User: A methionine near the end of a helix marks this site on an FCB group anti-sigma factor antagonist. My binder is a nanobody, numbered sequentially along its chain.

Target: MEIKEHKEGNIIILEPNGRLDTNTSDEFEAKLVGLTDEEELRLVIDLIHVDYISSAGLRVLLMAAKKLKIMNGSIVLCSMSNHIKEVFDIAGFTPIFSIEHSRDKAIESLR

Starting binder: DVQLVESGGGLVQPGGSLRLSCAASESDFRDRSMAWYRQGPGEQRELVAVIFRKGRTVYADSVKGRFTISRDNAKNMVYLLMSNLRPEDTAVYYCNRAFTGPWGQGTQVTVSS

This is the structural model for those sequences.
Amino acid sequence: MEIKEHKEGNIIILEPNGRLDTNTSDEFEAKLVGLTDEEELRLVIDLIHVDYISSAGLRVLLMAAKKLKIMNGSIVLCSMSNHIKEVFDIAGFTPIFSIEHSRDKAIESLR
Amino acid sequence: DVQLVESGGGLVQPGGSLRLSCAASESDFRDRSMAWYRQGPGEQRELVAVIFRKGRTVYADSVKGRFTISRDNAKNMVYLLMSNLRPEDTAVYYCNRAFTGPWGQGTQVTVSS
């Protein structure tokens, strides 16, 4: 899976493209781990180009949110399509995450 | 690929101390952030302390001031020095990479009067 990365001050924006599933979640997780190893702990995950998330993908995001909180960091999700929002709602994960409508709002929430 | 072996647990009285050890397989150990986790009876596994690859540390609020995480990159070891132990510190303790990774068997710490 392609993951575009941008930096805005001390915030890293990741834009994965395609599916967060069993086949891609390990690569995405490795990217997040590498960022935390470099102490890049303020993350925006822009889901504008993500069309599917499996339970494996959700688990990576959940563990990232919990661990970043202890590390005094943050993760904000943004730009979910309606069906991705529905996956989060059905799984009961929506109240666990910081979710914004757009990348700009997600960045503002971390300032 | 990375094998993590925890040791040093045991039974200790409240107010006591223990030092846990974690032996990591070699390779890129010095390039990784490492962490201690714990899981108490009937509880979810929780992150306790992190040591970043360059040595900065972070702790859960429940253990700040009592626990110290450290590393020895030459020996591929991570340590958790636990002081002023309380019954609520009773748990199986696991070392892992700070974010995720395979789990070992852990080492049991029991704090009981």
């Amino acid at each position: 899976m392609e993951i575009k990365e941008h930096k805005e001050g001390n915030i890293i924006i990741l834009e994965p493209n395609g599916r967060l599933d069993t086949n891609t979640s390990d690569e995405f997780e490795a990217k997040l781990v590498g960022l935390t190893d470099e102490e890049e702990l303020r993350l925006v995950i822009d889901l504008i180009h993500v069309d599917y998330i499996s339970s494996a993908g959700l688990r990576v995001l959940l563990m990232a949110a919990k661990k970043l909180k202890i590390m005094n960091g943050s993760i904000v999700l943004c730009s979910m399509s309606n069906h991705i929002k529905e996956v989060f709602d059905i799984a009961g994960f929506t109240p666990i995450f910081s979710i914004e409508h757009s990348r700009d709002k997600a960045i503002e929430s971390l300032r | 690929d990375v094998q993590l072996v925890e040791s040093g647990g045991g039974l200790v009285q409240p107010g006591g101390s223990l030092r846990l050890s974690c032996a990591a397989s070699e390779s890129d150990f010095r390039d990784r952030s490492m962490a201690w986790y714990r899981q108490g009876p009937g509880e979810q596994r929780e992150l306790v302390a992190v040591i970043f690859r360059k040595g900065r540390t972070v702790y859960a609020d429940s253990v700040k001031g009592r626990f110290t995480i450290s590393r020895d990159n030459a020996k591929n070891m991570v340590y958790l020095l636990m002081s002023n132990l309380r019954p609520e510190d009773t748990a199986v303790y696991y070392c892992n990479r700070a974010f995720t990774g395979p789990w070992g068997q852990g080492t049991q710490v029991t704090v009981s009067s």

Advisor: That is the target's Met71, in a site spanning two helices and adjoining loops. Every structure and outcome here is a prediction, with no measured affinity behind it. Swaps are in the binder, and each mutant is compared with its parent, the best design so far.

User: Arg56 in CDR2 forms a salt bridge with target Glu39. What happens to binding with p.Arg56Lys?

Advisor: Predicted binding decreases. Lysine keeps the charge but hardly reaches Glu39, probably because it lacks arginine's longer, forked tip.

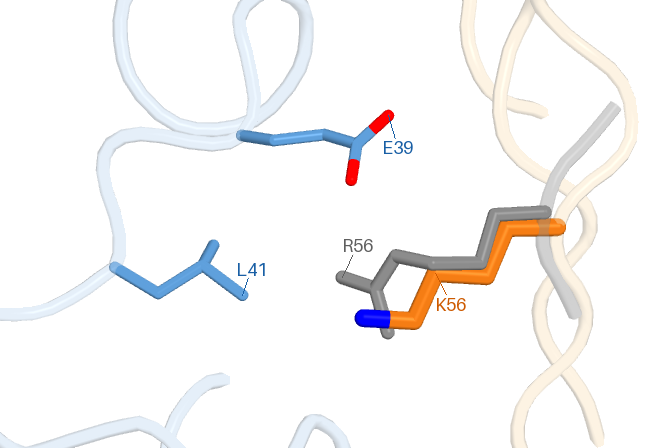
The p.Arg56Lys swap near target Glu39 and Leu41, with the old side chain gray, the new one orange and target residues blue. The close-ups each come from a single predicted structure, whose polar contacts are dashed; only those that persist from model to model count as bonds in the text.

User: Ser33 in CDR1 hydrogen-bonds to target Asp37 through both side chain and backbone. How does p.Ser33Ala rank when paired with p.Arg56Lys?

Advisor: Far below the parent in predicted binding, with no reliable pose. The lysine is already unfavorable alone, so alanine cannot be blamed by itself.

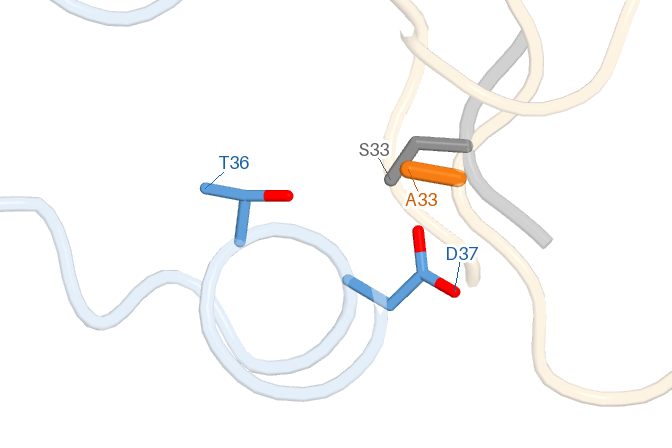
The p.Ser33Ala swap near target Thr36 and Asp37.

User: Phe52 in CDR2 rests on target Glu39, Leu41 and Met71. Phe99 in CDR3 contacts target Leu32, Val33, Thr36, Ala64 and Lys67. Categorise p.Phe52Tyr with p.Phe99Tyr.

Advisor: Strongly affinity-reducing, by prediction, and the binder's placement becomes uncertain. Adding hydroxyls against largely nonpolar surfaces may be costly, though the two effects are not separated.

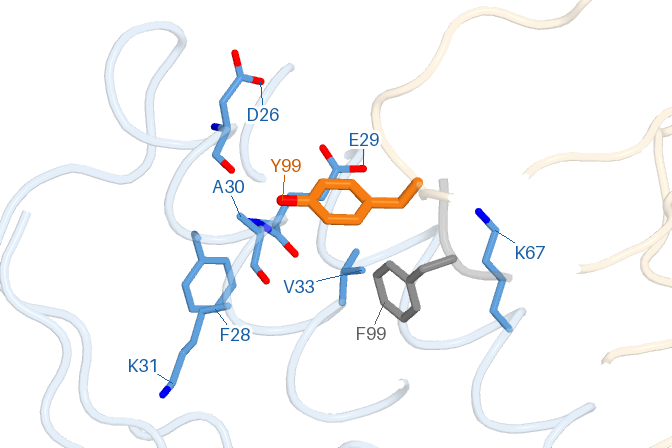
The p.Phe99Tyr swap, laid onto the parent's pose, near target Glu29, Val33 and Lys67.

User: Arg97 in CDR3 has no steady target contact. Does p.Arg97His make a better binder?

Advisor: Yes, it is predicted to, and it becomes the parent. Histidine only grazes target Val33 and Lys67, while binder Val58 gains target Ile70 and Phe99 loses target Thr36. A smaller, mostly neutral residue may sit more easily near Lys67, but the contacts offer no clear explanation.

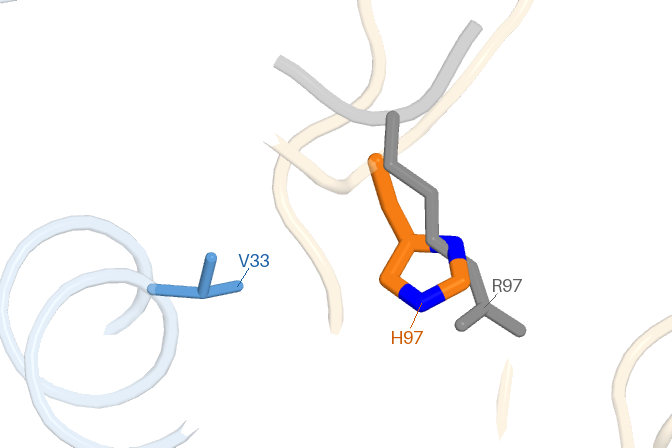
The p.Arg97His swap near target Val33.

User: Ala98 in CDR3 brushes target Glu29, Val33 and Lys67. What happens if p.Ala98Phe accompanies p.Phe52Val, at the ring covering target Leu41 and Met71?

Advisor: Predicted binding falls sharply, and no dependable pose emerges. Valine may leave a gap, or the new phenylalanine may crowd CDR3.

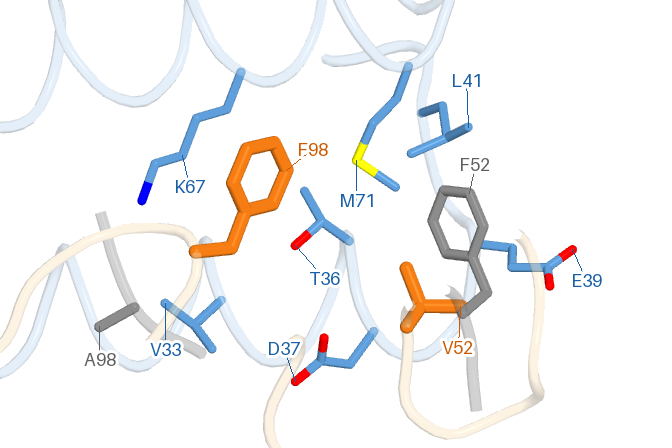
The p.Phe52Val and p.Ala98Phe swaps near target Val33, Leu41, Lys67 and Met71.

User: Phe52 also lies against target Glu39. Where does p.Phe52Lys alone rank?

Advisor: Far below the parent, the prediction says, with no settled pose. Any attraction to Glu39 apparently cannot replace a ring's packing on Leu41 and Met71.

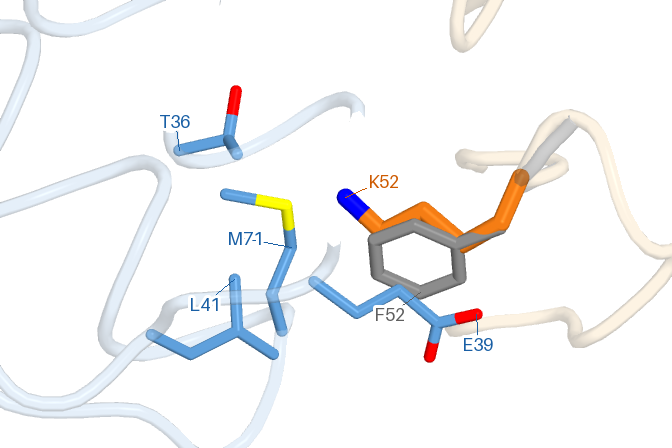
The p.Phe52Lys swap, laid onto the parent's pose, near target Glu39, Leu41 and Met71.

User: Asp31 in CDR1 skims target Asp37, and Val58 in CDR2 contacts target Ile70 and Met71. Categorise p.Asp31Lys with p.Val58Ala.

Advisor: Affinity-enhancing, as predicted, so both carry forward. Lys31 still only skims Asp37, and Ala58 keeps Met71. Binder Ser33, Arg56 and Phe99 gain hydrogen bonds to target Thr36, Met71 and Lys67 respectively, while CDR3 loses those to target Glu29. Reversing a negative charge near acidic residues may help, as may a smaller residue at 58, but neither is isolated.

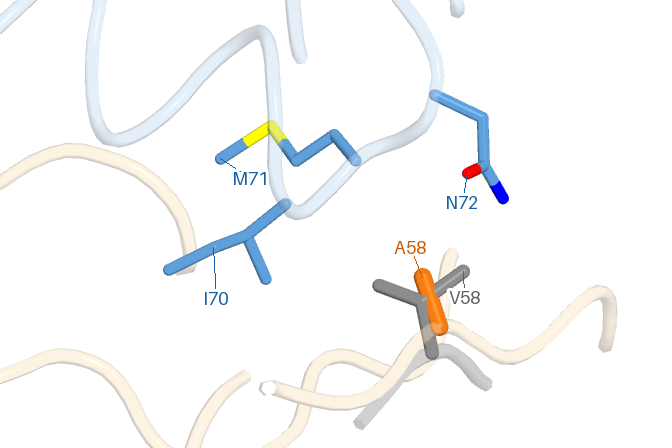
The p.Val58Ala swap near target Ile70, Met71 and Asn72.

User: Arg32 in CDR1 forms a salt bridge with target Asp37. Is p.Arg32Asn a better binder when combined with p.Phe52Glu, at the ring beside target Glu39?

Advisor: No, it is predicted to be far poorer, without a trustworthy pose. Asparagine cannot form that bridge, and glutamate probably repels Glu39, so either could be responsible.

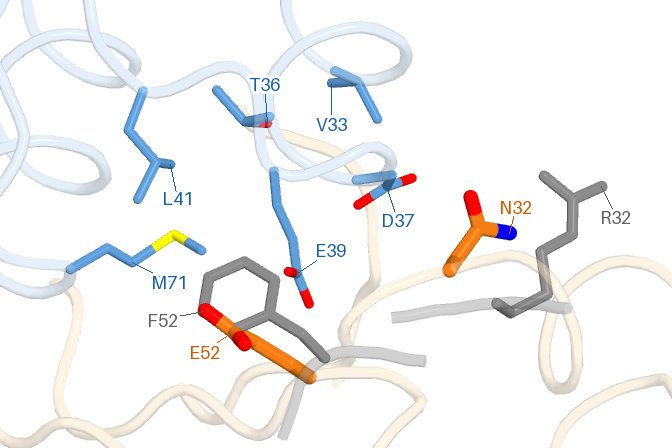
The p.Arg32Asn and p.Phe52Glu swaps near target Asp37, Glu39, Leu41 and Met71.

User: What happens when only that partner of target Asp37 changes, with p.Arg32Tyr?

Advisor: Predicted binding drops steeply. Tyrosine scarcely meets Asp37, binder Val50 loses target Met71, and Phe52 loses target Leu41. The charge pair seems to help seat the wider interface.

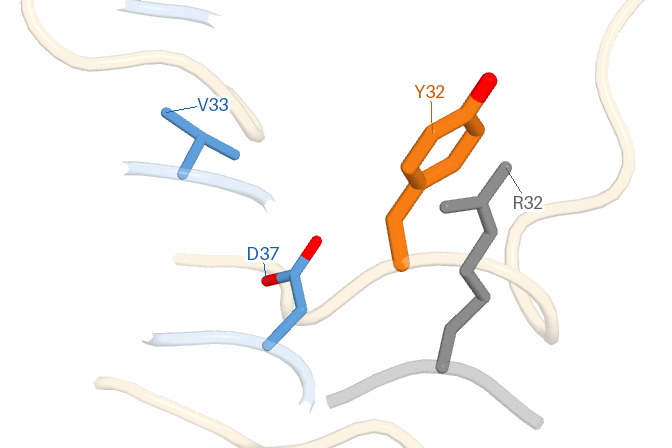
The p.Arg32Tyr swap near target Val33 and Asp37.

User: Phe99 now sits against target Leu32, Val33, Ala64 and Lys67, and Thr100 grazes target Val33. How does p.Phe99Tyr with p.Thr100Ile rank?

Advisor: Far below the parent in the prediction. Tyr99 leaves Leu32 and Val33 and picks up target Glu29 and Met63, while Ile100 packs against Glu29 and bonds to it through the backbone. CDR3 appears displaced, and the new contacts seem not to compensate.

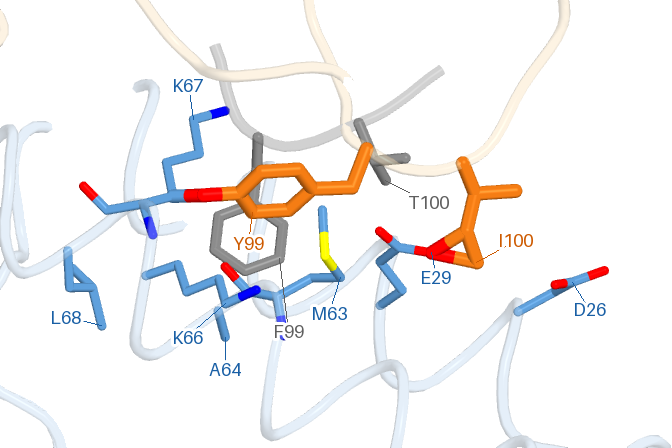
The p.Phe99Tyr and p.Thr100Ile swaps near target Glu29, Met63, Ala64 and Lys67, with the parent laid onto the new pose.

User: Ser33 bonds to target Thr36 and Asp37, and Phe52 still covers target Leu41 and Met71. Categorise p.Ser33Ile with p.Phe52Tyr.

Advisor: The prediction is strongly affinity-reducing, with no convincing pose. Branched isoleucine may not fit so close to the target's backbone, though tyrosine could share the blame.

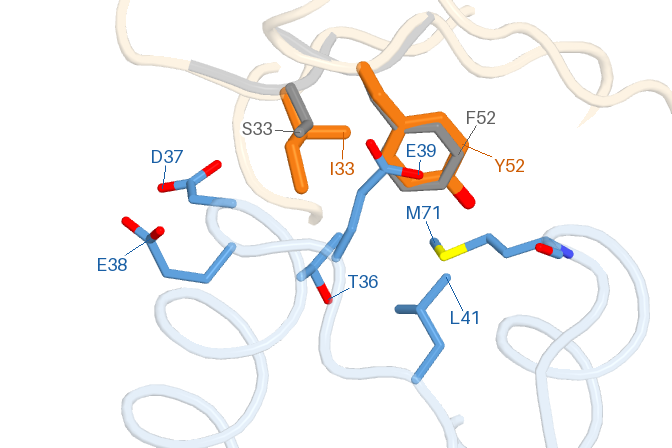
The p.Ser33Ile and p.Phe52Tyr swaps, laid onto the parent's pose, near target Thr36, Asp37, Leu41 and Met71.

User: Tyr59 in CDR2 lightly touches target Ile70. Does p.Tyr59Asp, with p.Phe52Tyr at that same ring, give a better binder?

Advisor: No, a much poorer one is predicted. Tyr52 keeps the ring's contacts and Asp59 stays marginal, but binder Arg56 and Ala58 lose their hold on target Met71. CDR2 may have shifted, though the swapped residues' own contacts do not explain the loss.

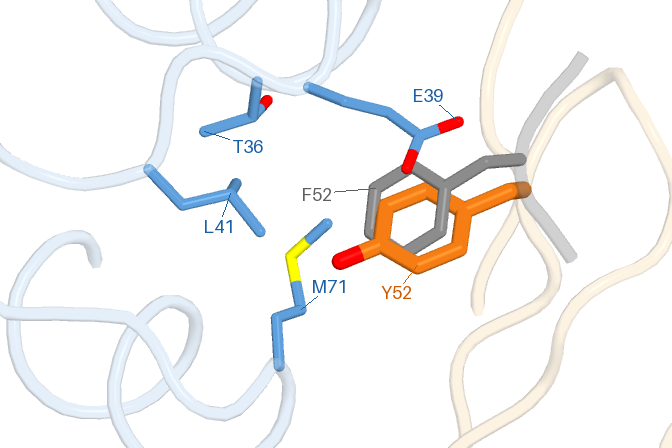
The p.Phe52Tyr swap near target Glu39, Leu41 and Met71.

User: Val50 in CDR2 rests on target Met71, and Arg56 holds both target Glu39 and the Met71 backbone. What do p.Val50Ile and p.Arg56Tyr do together?

Advisor: Predicted binding decreases greatly, leaving the pose unresolved. Tyrosine forfeits the salt bridge, and isoleucine may crowd Met71.

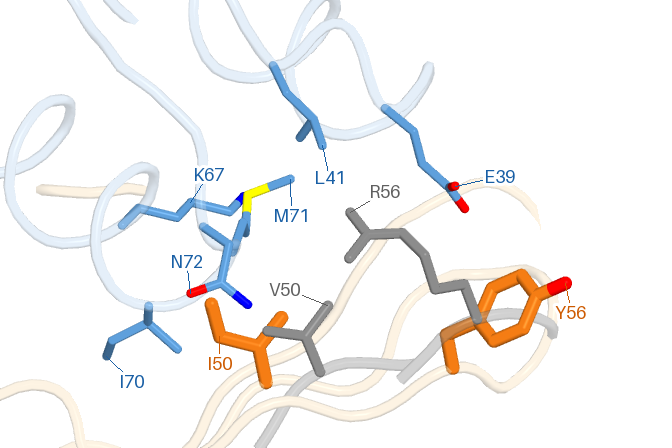
The p.Val50Ile and p.Arg56Tyr swaps near target Glu39, Ile70 and Met71.

User: Besides its packing, Phe99 makes a backbone hydrogen bond to target Lys67. Where does p.Phe99Tyr rank by itself?

Advisor: Below the parent in predicted binding. Tyrosine keeps the packing partners and adds target Glu29 and Met63, but its backbone bonds to Glu29 instead of Lys67. Binder Arg32 also loses its bridge to target Asp37. The hydroxyl probably nudges the binder out of position.

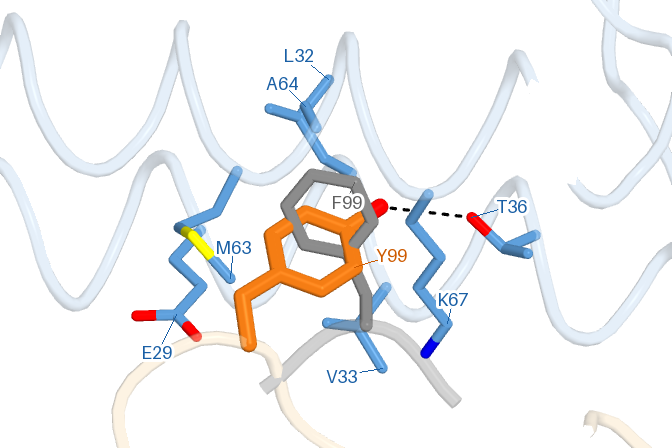
The p.Phe99Tyr swap near target Glu29, Leu32, Met63 and Lys67, with the parent laid onto the new pose.

User: Lys31 grazes target Asp37, to which Ser33 makes a backbone hydrogen bond. Categorise p.Lys31Ser with p.Ser33Pro.

Advisor: Strongly affinity-reducing in the model, which finds no reliable pose. Proline has no backbone NH to donate, a plausible cause, but the charge at 31 disappears too.

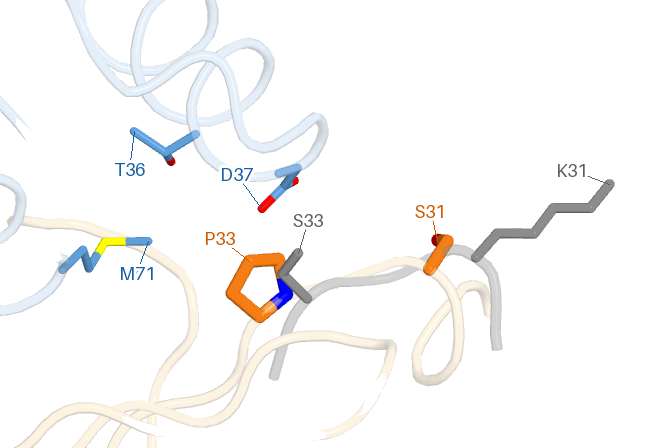
The p.Lys31Ser and p.Ser33Pro swaps near target Thr36 and Asp37.

User: Is the binder better with p.Tyr59Trp, at the light contact with target Ile70, plus p.Phe99Tyr, at the ring between the helices?

Advisor: No, it is predicted to be far poorer. Trp59 hardly touches Ile70, Tyr99 again bonds to target Glu29, and binder Ala58 loses target Met71. The drop exceeds that for Tyr99 alone, so tryptophan probably adds a cost, perhaps by disturbing CDR2.

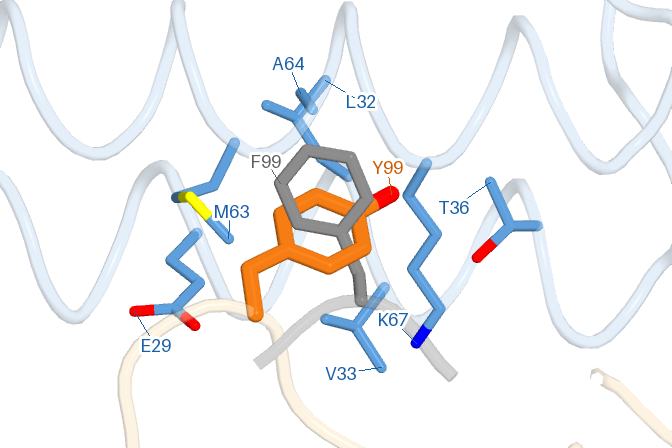
The p.Phe99Tyr swap near target Glu29, Leu32, Ala64 and Lys67, with the parent laid onto the new pose.

User: Ala98 now brushes target Thr36 and Met71, while Ser33 bonds to target Thr36 and Asp37. What happens with p.Ser33Ala and p.Ala98Pro?

Advisor: Predicted binding increases, making this mutant the parent. Ala33 loses the Thr36 bond but keeps the backbone bond to Asp37. Pro98 packs against Thr36 and Met71 and takes over Phe99's backbone bond to target Lys67, while Phe99 trades target Val33 for Met71. Proline may fill space and stiffen CDR3, although its share of the gain is not isolated.

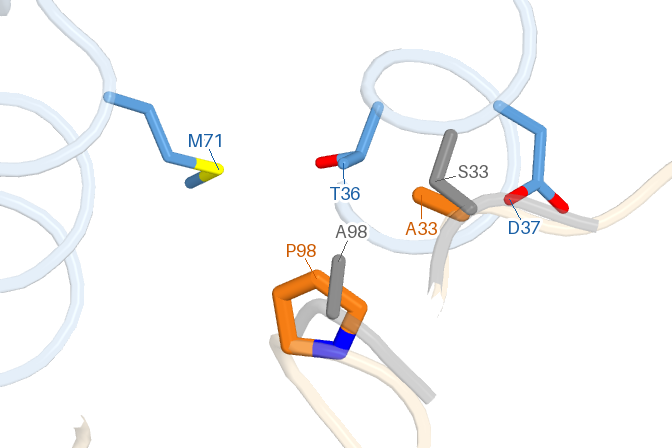
The p.Ser33Ala and p.Ala98Pro swaps near target Thr36, Asp37 and Met71.

User: Phe99 now contacts target Leu32, Thr36, Ala64, Lys67 and Met71. How does p.Phe99Pro rank?

Advisor: Far below the parent by prediction, with no credible pose. Proline is probably too short to span the two helices, and may distort the loop.

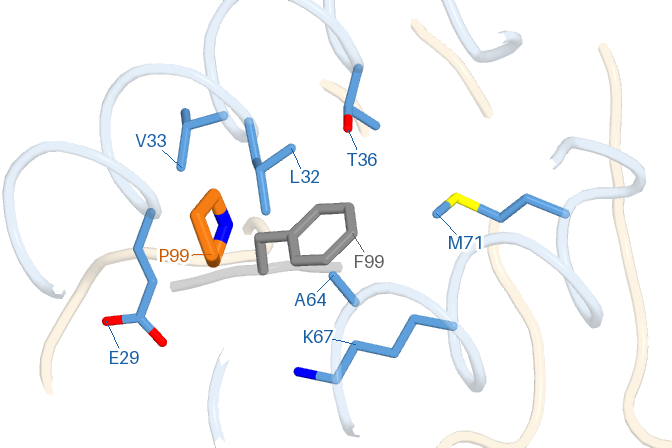
The p.Phe99Pro swap, laid onto the parent's pose, near target Leu32, Thr36, Ala64, Lys67 and Met71.

User: Which design is best overall?

Advisor: The one carrying p.Asp31Lys, p.Ser33Ala, p.Val58Ala, p.Arg97His and p.Ala98Pro. It is predicted to bind far better than the start, with a confidently modelled interface. Its His97 now packs against target Val33 and Thr36 and hydrogen-bonds to target Asp37.

Final binder: DVQLVESGGGLVQPGGSLRLSCAASESDFRKRAMAWYRQGPGEQRELVAVIFRKGRTAYADSVKGRFTISRDNAKNMVYLLMSNLRPEDTAVYYCNHPFTGPWGQGTQVTVSS

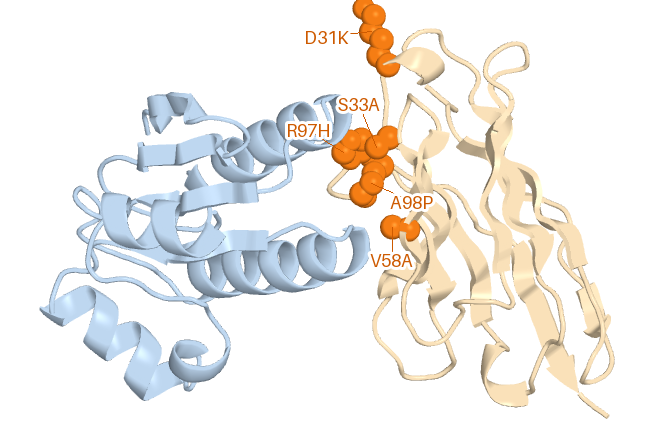
The final complex, with the target pale blue, the binder pale orange and side chains that differ from the start as orange spheres.

User: What does this target want from a binder?

Advisor: The predictions favor a nonpolar center with a positive rim. Binder Phe52 covers target Leu41 and Met71, Phe99 lies between the helices, and Val50, Ala58 and Pro98 complete the packing around Met71. Binder Arg32, Arg53 and Arg56 pair with target Asp37, Glu38 and Glu39 respectively, though Arg53 is never varied. A small residue at binder position 33 keeps a backbone bond to Asp37, and histidine is preferred to arginine at 97.

They disfavor lysine at binder position 52, tyrosine or proline at 99, tyrosine at 32 and even lysine at 56. Other changes at 52, isoleucine or proline at 33, and replacements for Tyr59 also fare badly, but only appear alongside other swaps.